# Reshaping a nanobody loop against an arthropod guanine nucleotide exchange factor

An exposed strand beside a helix poses a mixed chemical problem: backbone groups need hydrogen-bond partners, while hydrophobic and charged side chains lie close together. This site on an arthropod guanine nucleotide exchange factor presented such a surface to a nanobody.

Target sequence: MEVLEATDMPLAGKMQVDPVCHREFVRWQEKPCVDNREDLFVARLYREDVLPCLHFPNSHLAAQVLRAIEENCITIEAVTAANPFPRRCSLLEASRVCQYRMRLGDSGAPWHHISQLCRNRITSVCDLFCYLRYIQQGLVRSSLQEMYWEVMRRRRSVALARLGLPSC

Starting nanobody: EVQLVESGGGLVQAGGSLRLSCAASGFTIRFSDVTWYRQAPGKEREWVAAIDFKGSTKYADSVKGRFTISRDNSKNTVYLQMNSLKPEDTAVYYCNVETSPLSSPRFSYWGQGTQVTVSS

Predicted complex (target, then binder):
């Protein structure tokens, strides 16, 4: 079977996989644990995708964001009140139009105002973790090959968000 | 586009009843937690009632026994039945939706509010 497309579908016989990354993924998904940062695949995701994407000027708050993503306790809300002036983006430590606010914990945790770009970076990492959790929970019915390429697509989205580029 | 639209508010005499609706579009509320809040003039917004995606409900002490929150996932709508209304229930009522606890991040959405006025 051979599928030749220029866009977003992997092709048997014409697509090249990174054999190290693919082997690491295959091994990880046999006994998946997103929390195991010593696993080669998980370590690769942190080194290459997660940590670079969540590297913000406010390093203390950035660390809290990572923990909230790992604990699945982050909430994002659009700021609907009129706000005619830019305000300090908590993560960038710079004046921006902050269209969103984030809460890093339960309903009692404080809100932090963030820009659209910060929201996009955070959401892309959340989406990656979410899919890995679905695999861990046995909720994904896709083939091994389909799972691998879906993870790679989400990794691509993390990279694009880090660069401030739209997802395709 | 995600929208929440509250409706069903109005003027009612003390002891009367109203049924508020919170209708969602642009996403399904099937996996969402929904909370009603209210805000009277000069007061802070206060929590009133909540229903999670499994149907479990909670109520503020001030409304227990008088208000009932329910959901109809087929209509993508949550309701607040308000009975035995008192003048102190006068407020703008807001619907808040927090999306799926199965995904990350959770998104929080608010409607514009619906006015409830209870006259003596």

All structures and effects described here came from computation, not from experiment. Residues are numbered sequentially along each chain, without an antibody numbering scheme.

In the starting model, the binder's third complementarity-determining region (CDR3) paired with the target strand at Ile74 and Ile76 and leaned against the helix bearing Arg119, Thr123 and Cys126. Each variant was made from, and compared with, the best design so far.

## Glu98Pro/Pro105Leu/Arg106Lys

Binder Glu98 formed a salt bridge with target Arg103, Pro105 nestled between the target's strand and helix, and Arg106 paired with that strand's backbone. Glu98Pro/Pro105Leu/Arg106Lys was expected to weaken binding greatly. No reliable pose emerged, and the loss could not be assigned to any one substitution.

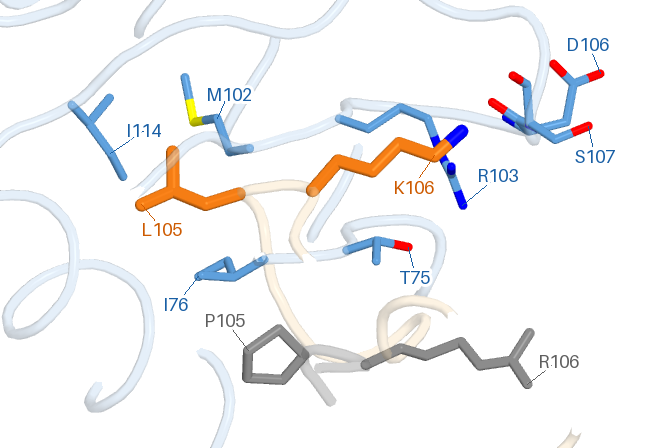
Pro105Leu/Arg106Lys is overlaid on the earlier pose, with old side chains in gray, new ones in orange and target residues, including Thr75, Ile76 and Arg103, in blue. Dashes in these pictures mark polar contacts in a single prediction; some don't hold up in repeat predictions, and the text doesn't count them.

## Pro105Ile

Here Pro105Ile was examined, replacing a ring that rested against target Ile74, Ile76, Thr123 and Cys126. Predicted binding was sharply diminished, and the nanobody could not be placed with confidence. Isoleucine is also hydrophobic, so proline's compact shape or backbone restraint probably mattered.

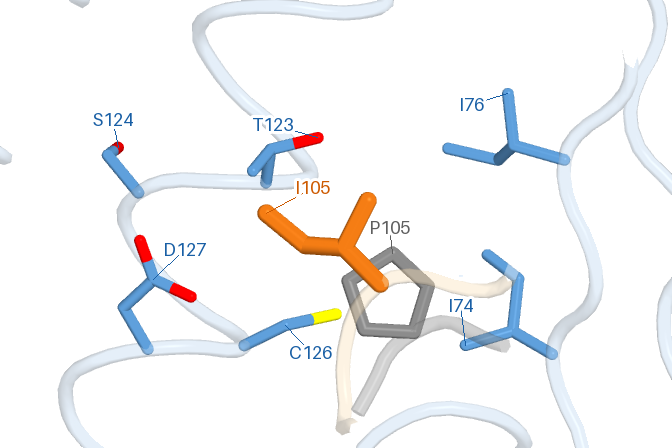
Pro105Ile is overlaid on the earlier pose beside target Ile74, Ile76, Thr123 and Cys126.

## Ser104Phe

Binder Ser104 hydrogen-bonded to target Asn72 and touched Cys126. Taken on its own, Ser104Phe appeared to disfavor modeled binding strongly. The new contacts were uncertain, but a rigid aromatic ring may have fitted poorly here.

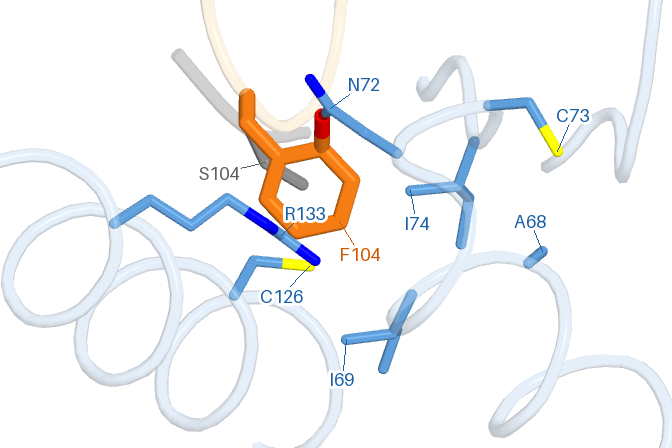
Ser104Phe is shown with target Ile69, Asn72, Cys126 and Arg133.

## Phe107Trp

Binder Phe107 lay against target Ile76 and Arg119. The Phe107Trp variant was a keeper, predicted to bind better, and became the best design so far. Tryptophan retained those neighbors and also reached target Tyr100 and Thr123, suggesting that its larger ring covered more of the surface between strand and helix.

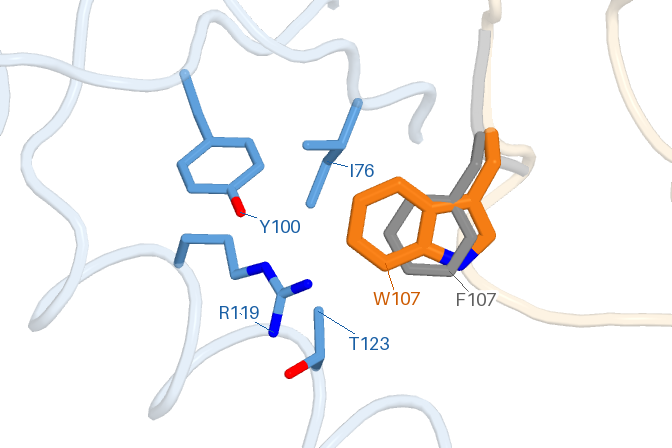
Phe107Trp is shown with target Ile76, Tyr100, Arg119 and Thr123.

## Arg106Ala

Binder Arg106 made backbone hydrogen bonds with target Ile74 and Ile76 and rested on Thr75. When Arg106Ala was modeled, the complex was greatly destabilized, leaving no dependable pose. Alanine can make the same backbone bonds, so the long side chain probably contributed, perhaps by covering Thr75.

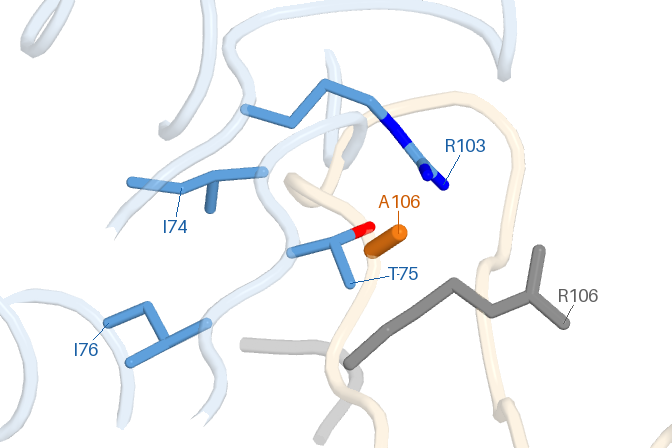
Arg106Ala is overlaid on the earlier pose beside target Ile74, Thr75, Ile76 and Arg103.

## Asn96His/Ser104Tyr/Ser108Tyr

Binder Asn96 grazed target Glu77, Ser104 hydrogen-bonded to target Asn72, and Ser108 bonded to target Glu77 and the Ile76 backbone. Asn96His/Ser104Tyr/Ser108Tyr was expected to weaken binding severely. The geometry was unresolved, although the three larger side chains may have crowded the interface.

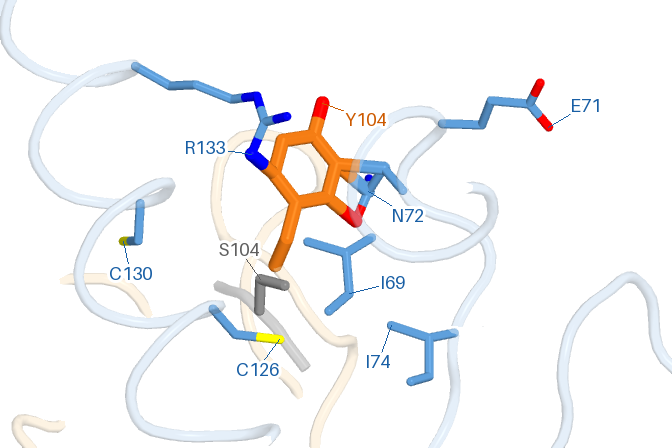
Ser104Tyr is shown with target Ile69, Asn72, Cys126 and Cys130.

## Pro105Ala

Here Pro105Ala was examined, removing the ring seated among target Ile74, Ile76, Thr123 and Cys126. Computed binding fell steeply, with no trustworthy placement. Since a smaller residue also fared badly, excess bulk alone seemed unlikely to explain this position's sensitivity.

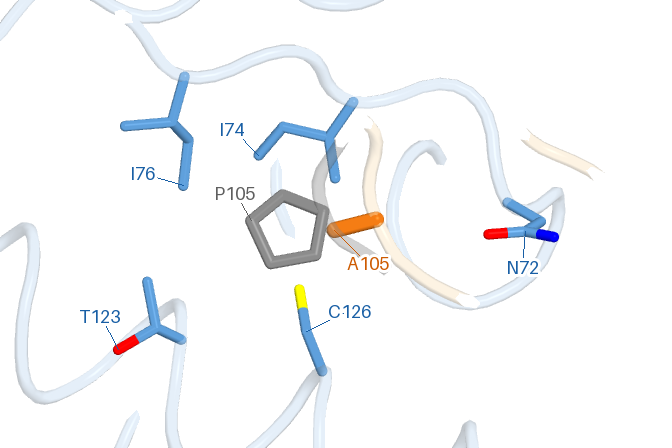
Pro105Ala is shown with target Ile74, Ile76, Thr123 and Cys126.

## Glu98Tyr/Ser104Tyr/Arg106Ala

Binder Glu98, Ser104 and Arg106 engaged the target's Arg103, Asn72 and strand, respectively. Taken as a set, Glu98Tyr/Ser104Tyr/Arg106Ala appeared to disfavor predicted binding heavily. No clear pose was found. Arg106Ala had already been damaging alone, but the individual contributions here could not be separated.

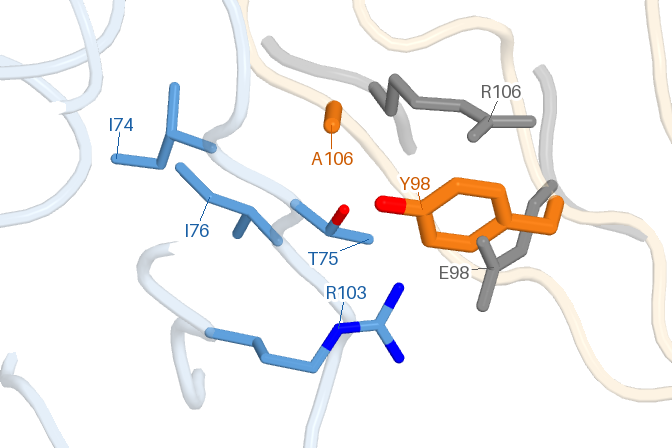
Glu98Tyr/Arg106Ala is overlaid on the earlier pose beside target Ile74, Thr75, Ile76 and Arg103.

## Glu98Tyr

Binder Glu98 paired its negative charge with target Arg103. The Glu98Tyr variant was dropped, as it was predicted to bind far worse. Its contacts could not be established, but a neutral tyrosine cannot form the salt bridge, a plausible cause of the loss.

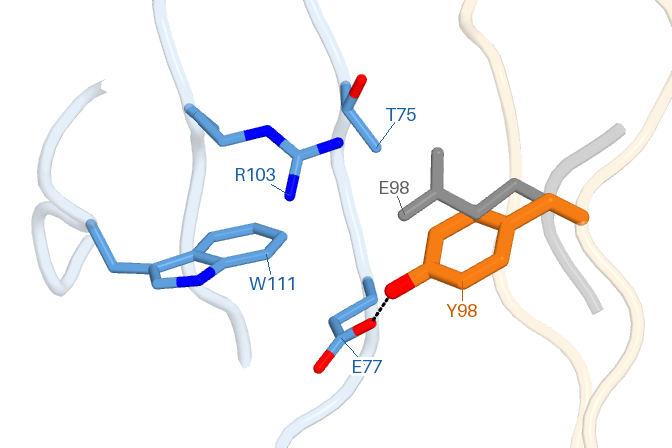
Glu98Tyr is shown with target Thr75, Glu77, Arg103 and Trp111.

## Leu102Asn/Ser103Glu/Ser104Leu

Binder Leu102 made a backbone hydrogen bond to target Tyr134, Ser103 brushed target Asn72, Cys130 and Tyr134, and Ser104 bonded to Asn72. When Leu102Asn/Ser103Glu/Ser104Leu was modeled, the complex was stabilized, and all three substitutions were carried forward with Trp107.

Leu104 settled against target Ile69, Asn72 and Cys126, whereas binder Asn102 and Glu103 only skimmed Asn72. Leucine may have supplied hydrophobic contact in a shape that fitted better than an aromatic ring, although no variant isolated its effect.

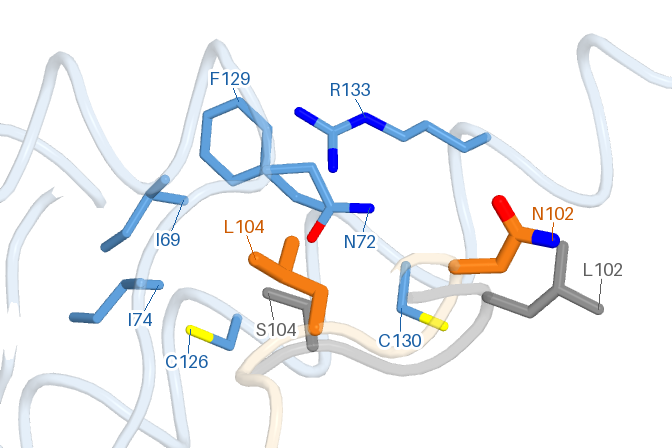
Leu102Asn/Ser104Leu is shown with target Ile69, Asn72, Cys126 and Phe129.

## Pro105Ile beside Leu104

In the revised loop, binder Pro105 still contacted target Ile74, Ile76, Thr123 and Cys126. Pro105Ile was again expected to weaken binding greatly.

Isoleucine kept the same partners, but its neighbors' contacts changed. Binder Leu104 traded target Ile69 for Phe129, Cys130 and Arg133, and binder Trp107 lost target Thr123. Proline therefore seemed to help position the surrounding loop.

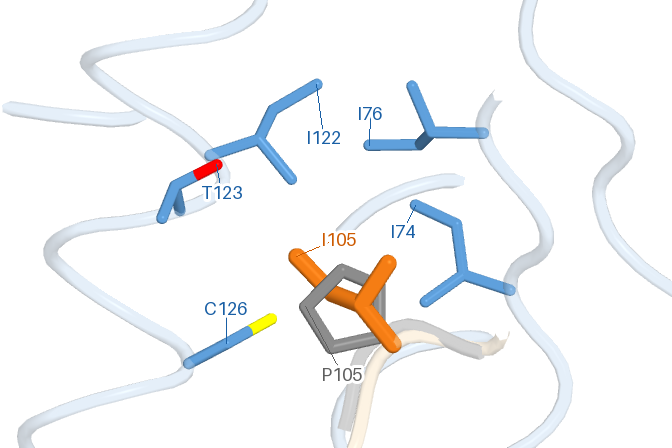
Pro105Ile is shown with target Ile74, Ile76, Ile122, Thr123 and Cys126.

## Pro101Arg

Here Pro101Arg was examined, at a residue whose backbone hydrogen-bonded to target Asn72. Predicted binding was enhanced, and this became the best design so far. Arginine kept that bond and added no contact, so the contacts did not explain the gain.

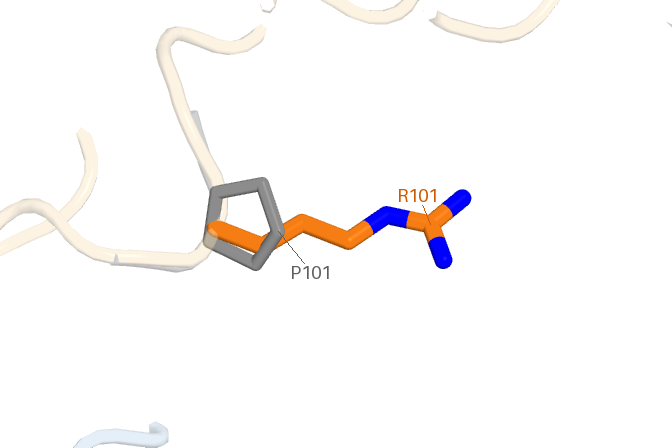
Pro101Arg is shown with no target residue near enough to be drawn.

## Arg106Pro

Binder Arg106 paired with target Ile74 and Ile76 and covered Thr75, though it sat near the like charge of target Arg103. Taken on its own, Arg106Pro appeared to disfavor computed binding strongly, and gave no credible pose. Proline lacks the amide hydrogen used in strand pairing and, like alanine, a long side chain; both absences may have mattered.

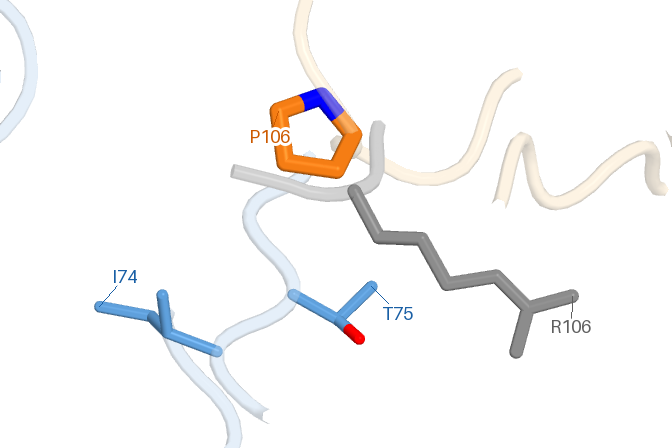
Arg106Pro is overlaid on the earlier pose beside target Ile74 and Thr75.

## Glu103Ile

Binder Glu103 made only glancing contact with target Asn72. The Glu103Ile variant was dropped, with far worse predicted binding. Isoleucine touched Asn72 just as lightly, and binder Trp107 regained a lapsed contact with target Tyr100. Neither observation explained the loss, though this position may prefer a polar residue.

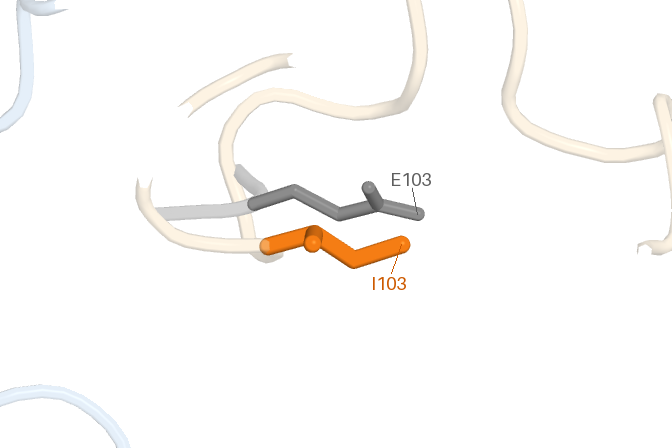
Glu103Ile is shown with no target residue close enough to appear.

## Asn96Asp/Asn102Gly/Ser108His

Binder Asn96 and Asn102 grazed target Glu77 and Asn72, respectively, while Ser108 bonded to target Ile76 and Glu77. When Asn96Asp/Asn102Gly/Ser108His was modeled, the complex was severely destabilized and its arrangement became uncertain. Charge repulsion near Glu77, a looser loop or loss of the serine hydroxyl could each have contributed.

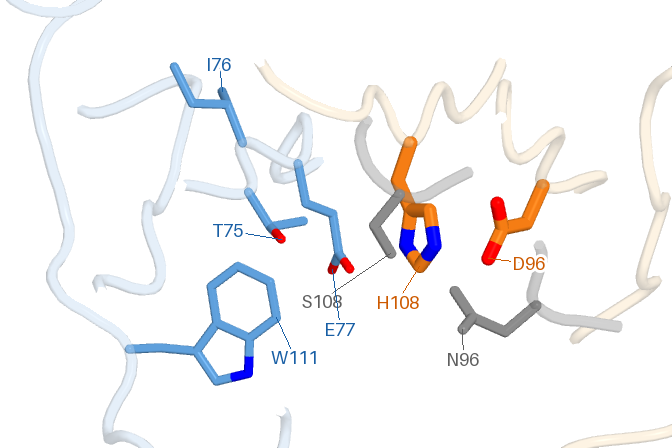
Asn96Asp/Ser108His is shown with target Thr75, Ile76, Glu77 and Trp111.

## Ser108Val

Binder Ser108 paired with the backbone of target Ile76 and both touched and hydrogen-bonded to Glu77. Ser108Val was expected to weaken binding. Valine preserved the backbone pairing and the packing, and binder Trp107 picked up target Tyr100. The hydrogen bond to Glu77 disappeared, however, which was the likely cost.

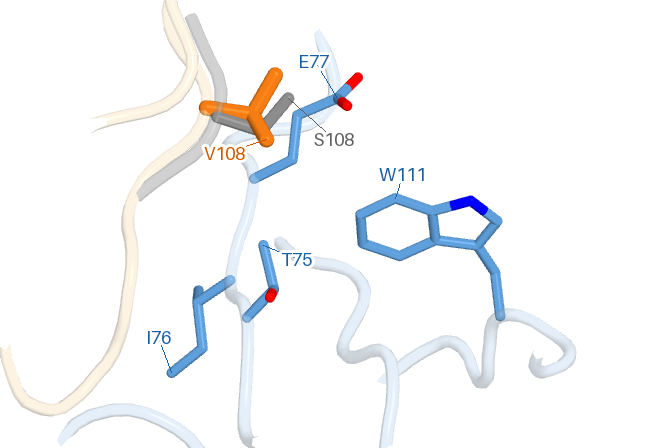
Ser108Val is shown with target Thr75, Ile76, Glu77 and Trp111.

## Ser108Ile

Here Ser108Ile was examined, replacing the same serine beside target Ile76 and Glu77. Modeled binding was diminished. Isoleucine kept the backbone pairing and contacted target Thr75, Glu77 and Trp111, while binder Trp107 again reached target Tyr100. The extra packing apparently did not repay the lost hydrogen bond.

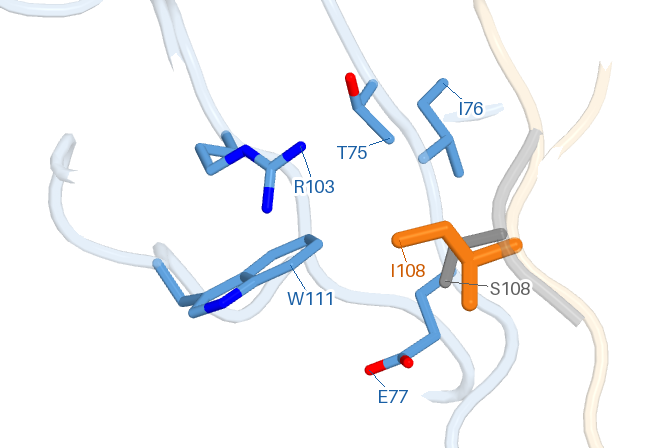
Ser108Ile is shown with target Thr75, Glu77, Arg103 and Trp111.

## The resulting design

The best design overall carried Pro101Arg/Leu102Asn/Ser103Glu/Ser104Leu/Phe107Trp. It was predicted to bind far better than the starting nanobody, with a confidently modeled interface.

Final sequence: EVQLVESGGGLVQAGGSLRLSCAASGFTIRFSDVTWYRQAPGKEREWVAAIDFKGSTKYADSVKGRFTISRDNSKNTVYLQMNSLKPEDTAVYYCNVETSRNELPRWSYWGQGTQVTVSS

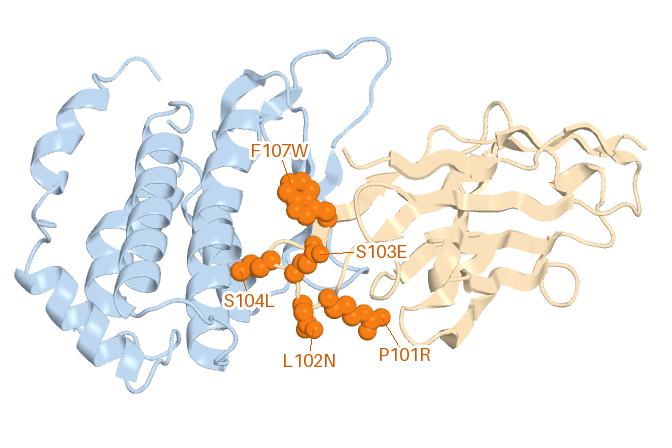
The whole final complex is shown with the target in pale blue, the binder in pale orange and the side chains that differ from the start as orange spheres.

## What this target wants from a binder

The predictions favored a CDR3 that paired with the target strand through binder Arg106 and Ser108 and presented well-fitting hydrophobic groups to the adjoining surface. These were proline at 105, tryptophan at 107, and leucine at 104 in the company of Asn102 and Glu103.

Polar partners completed the favored interface: binder Glu98 met target Arg103, while binder Ser108 and the unvaried framework Trp110 hydrogen-bonded to target Glu77. Binder Arg101 and Glu103 were also preferred, for reasons their contacts did not reveal.

In the binder, the predictions argued against replacing Pro105, removing the acid at 98, placing aromatic rings at 104, using alanine or proline at 106, and putting branched hydrophobic residues at 103 or 108. Additional contacts did not improve predicted binding when they came with a shifted loop or a lost hydrogen bond to target Glu77.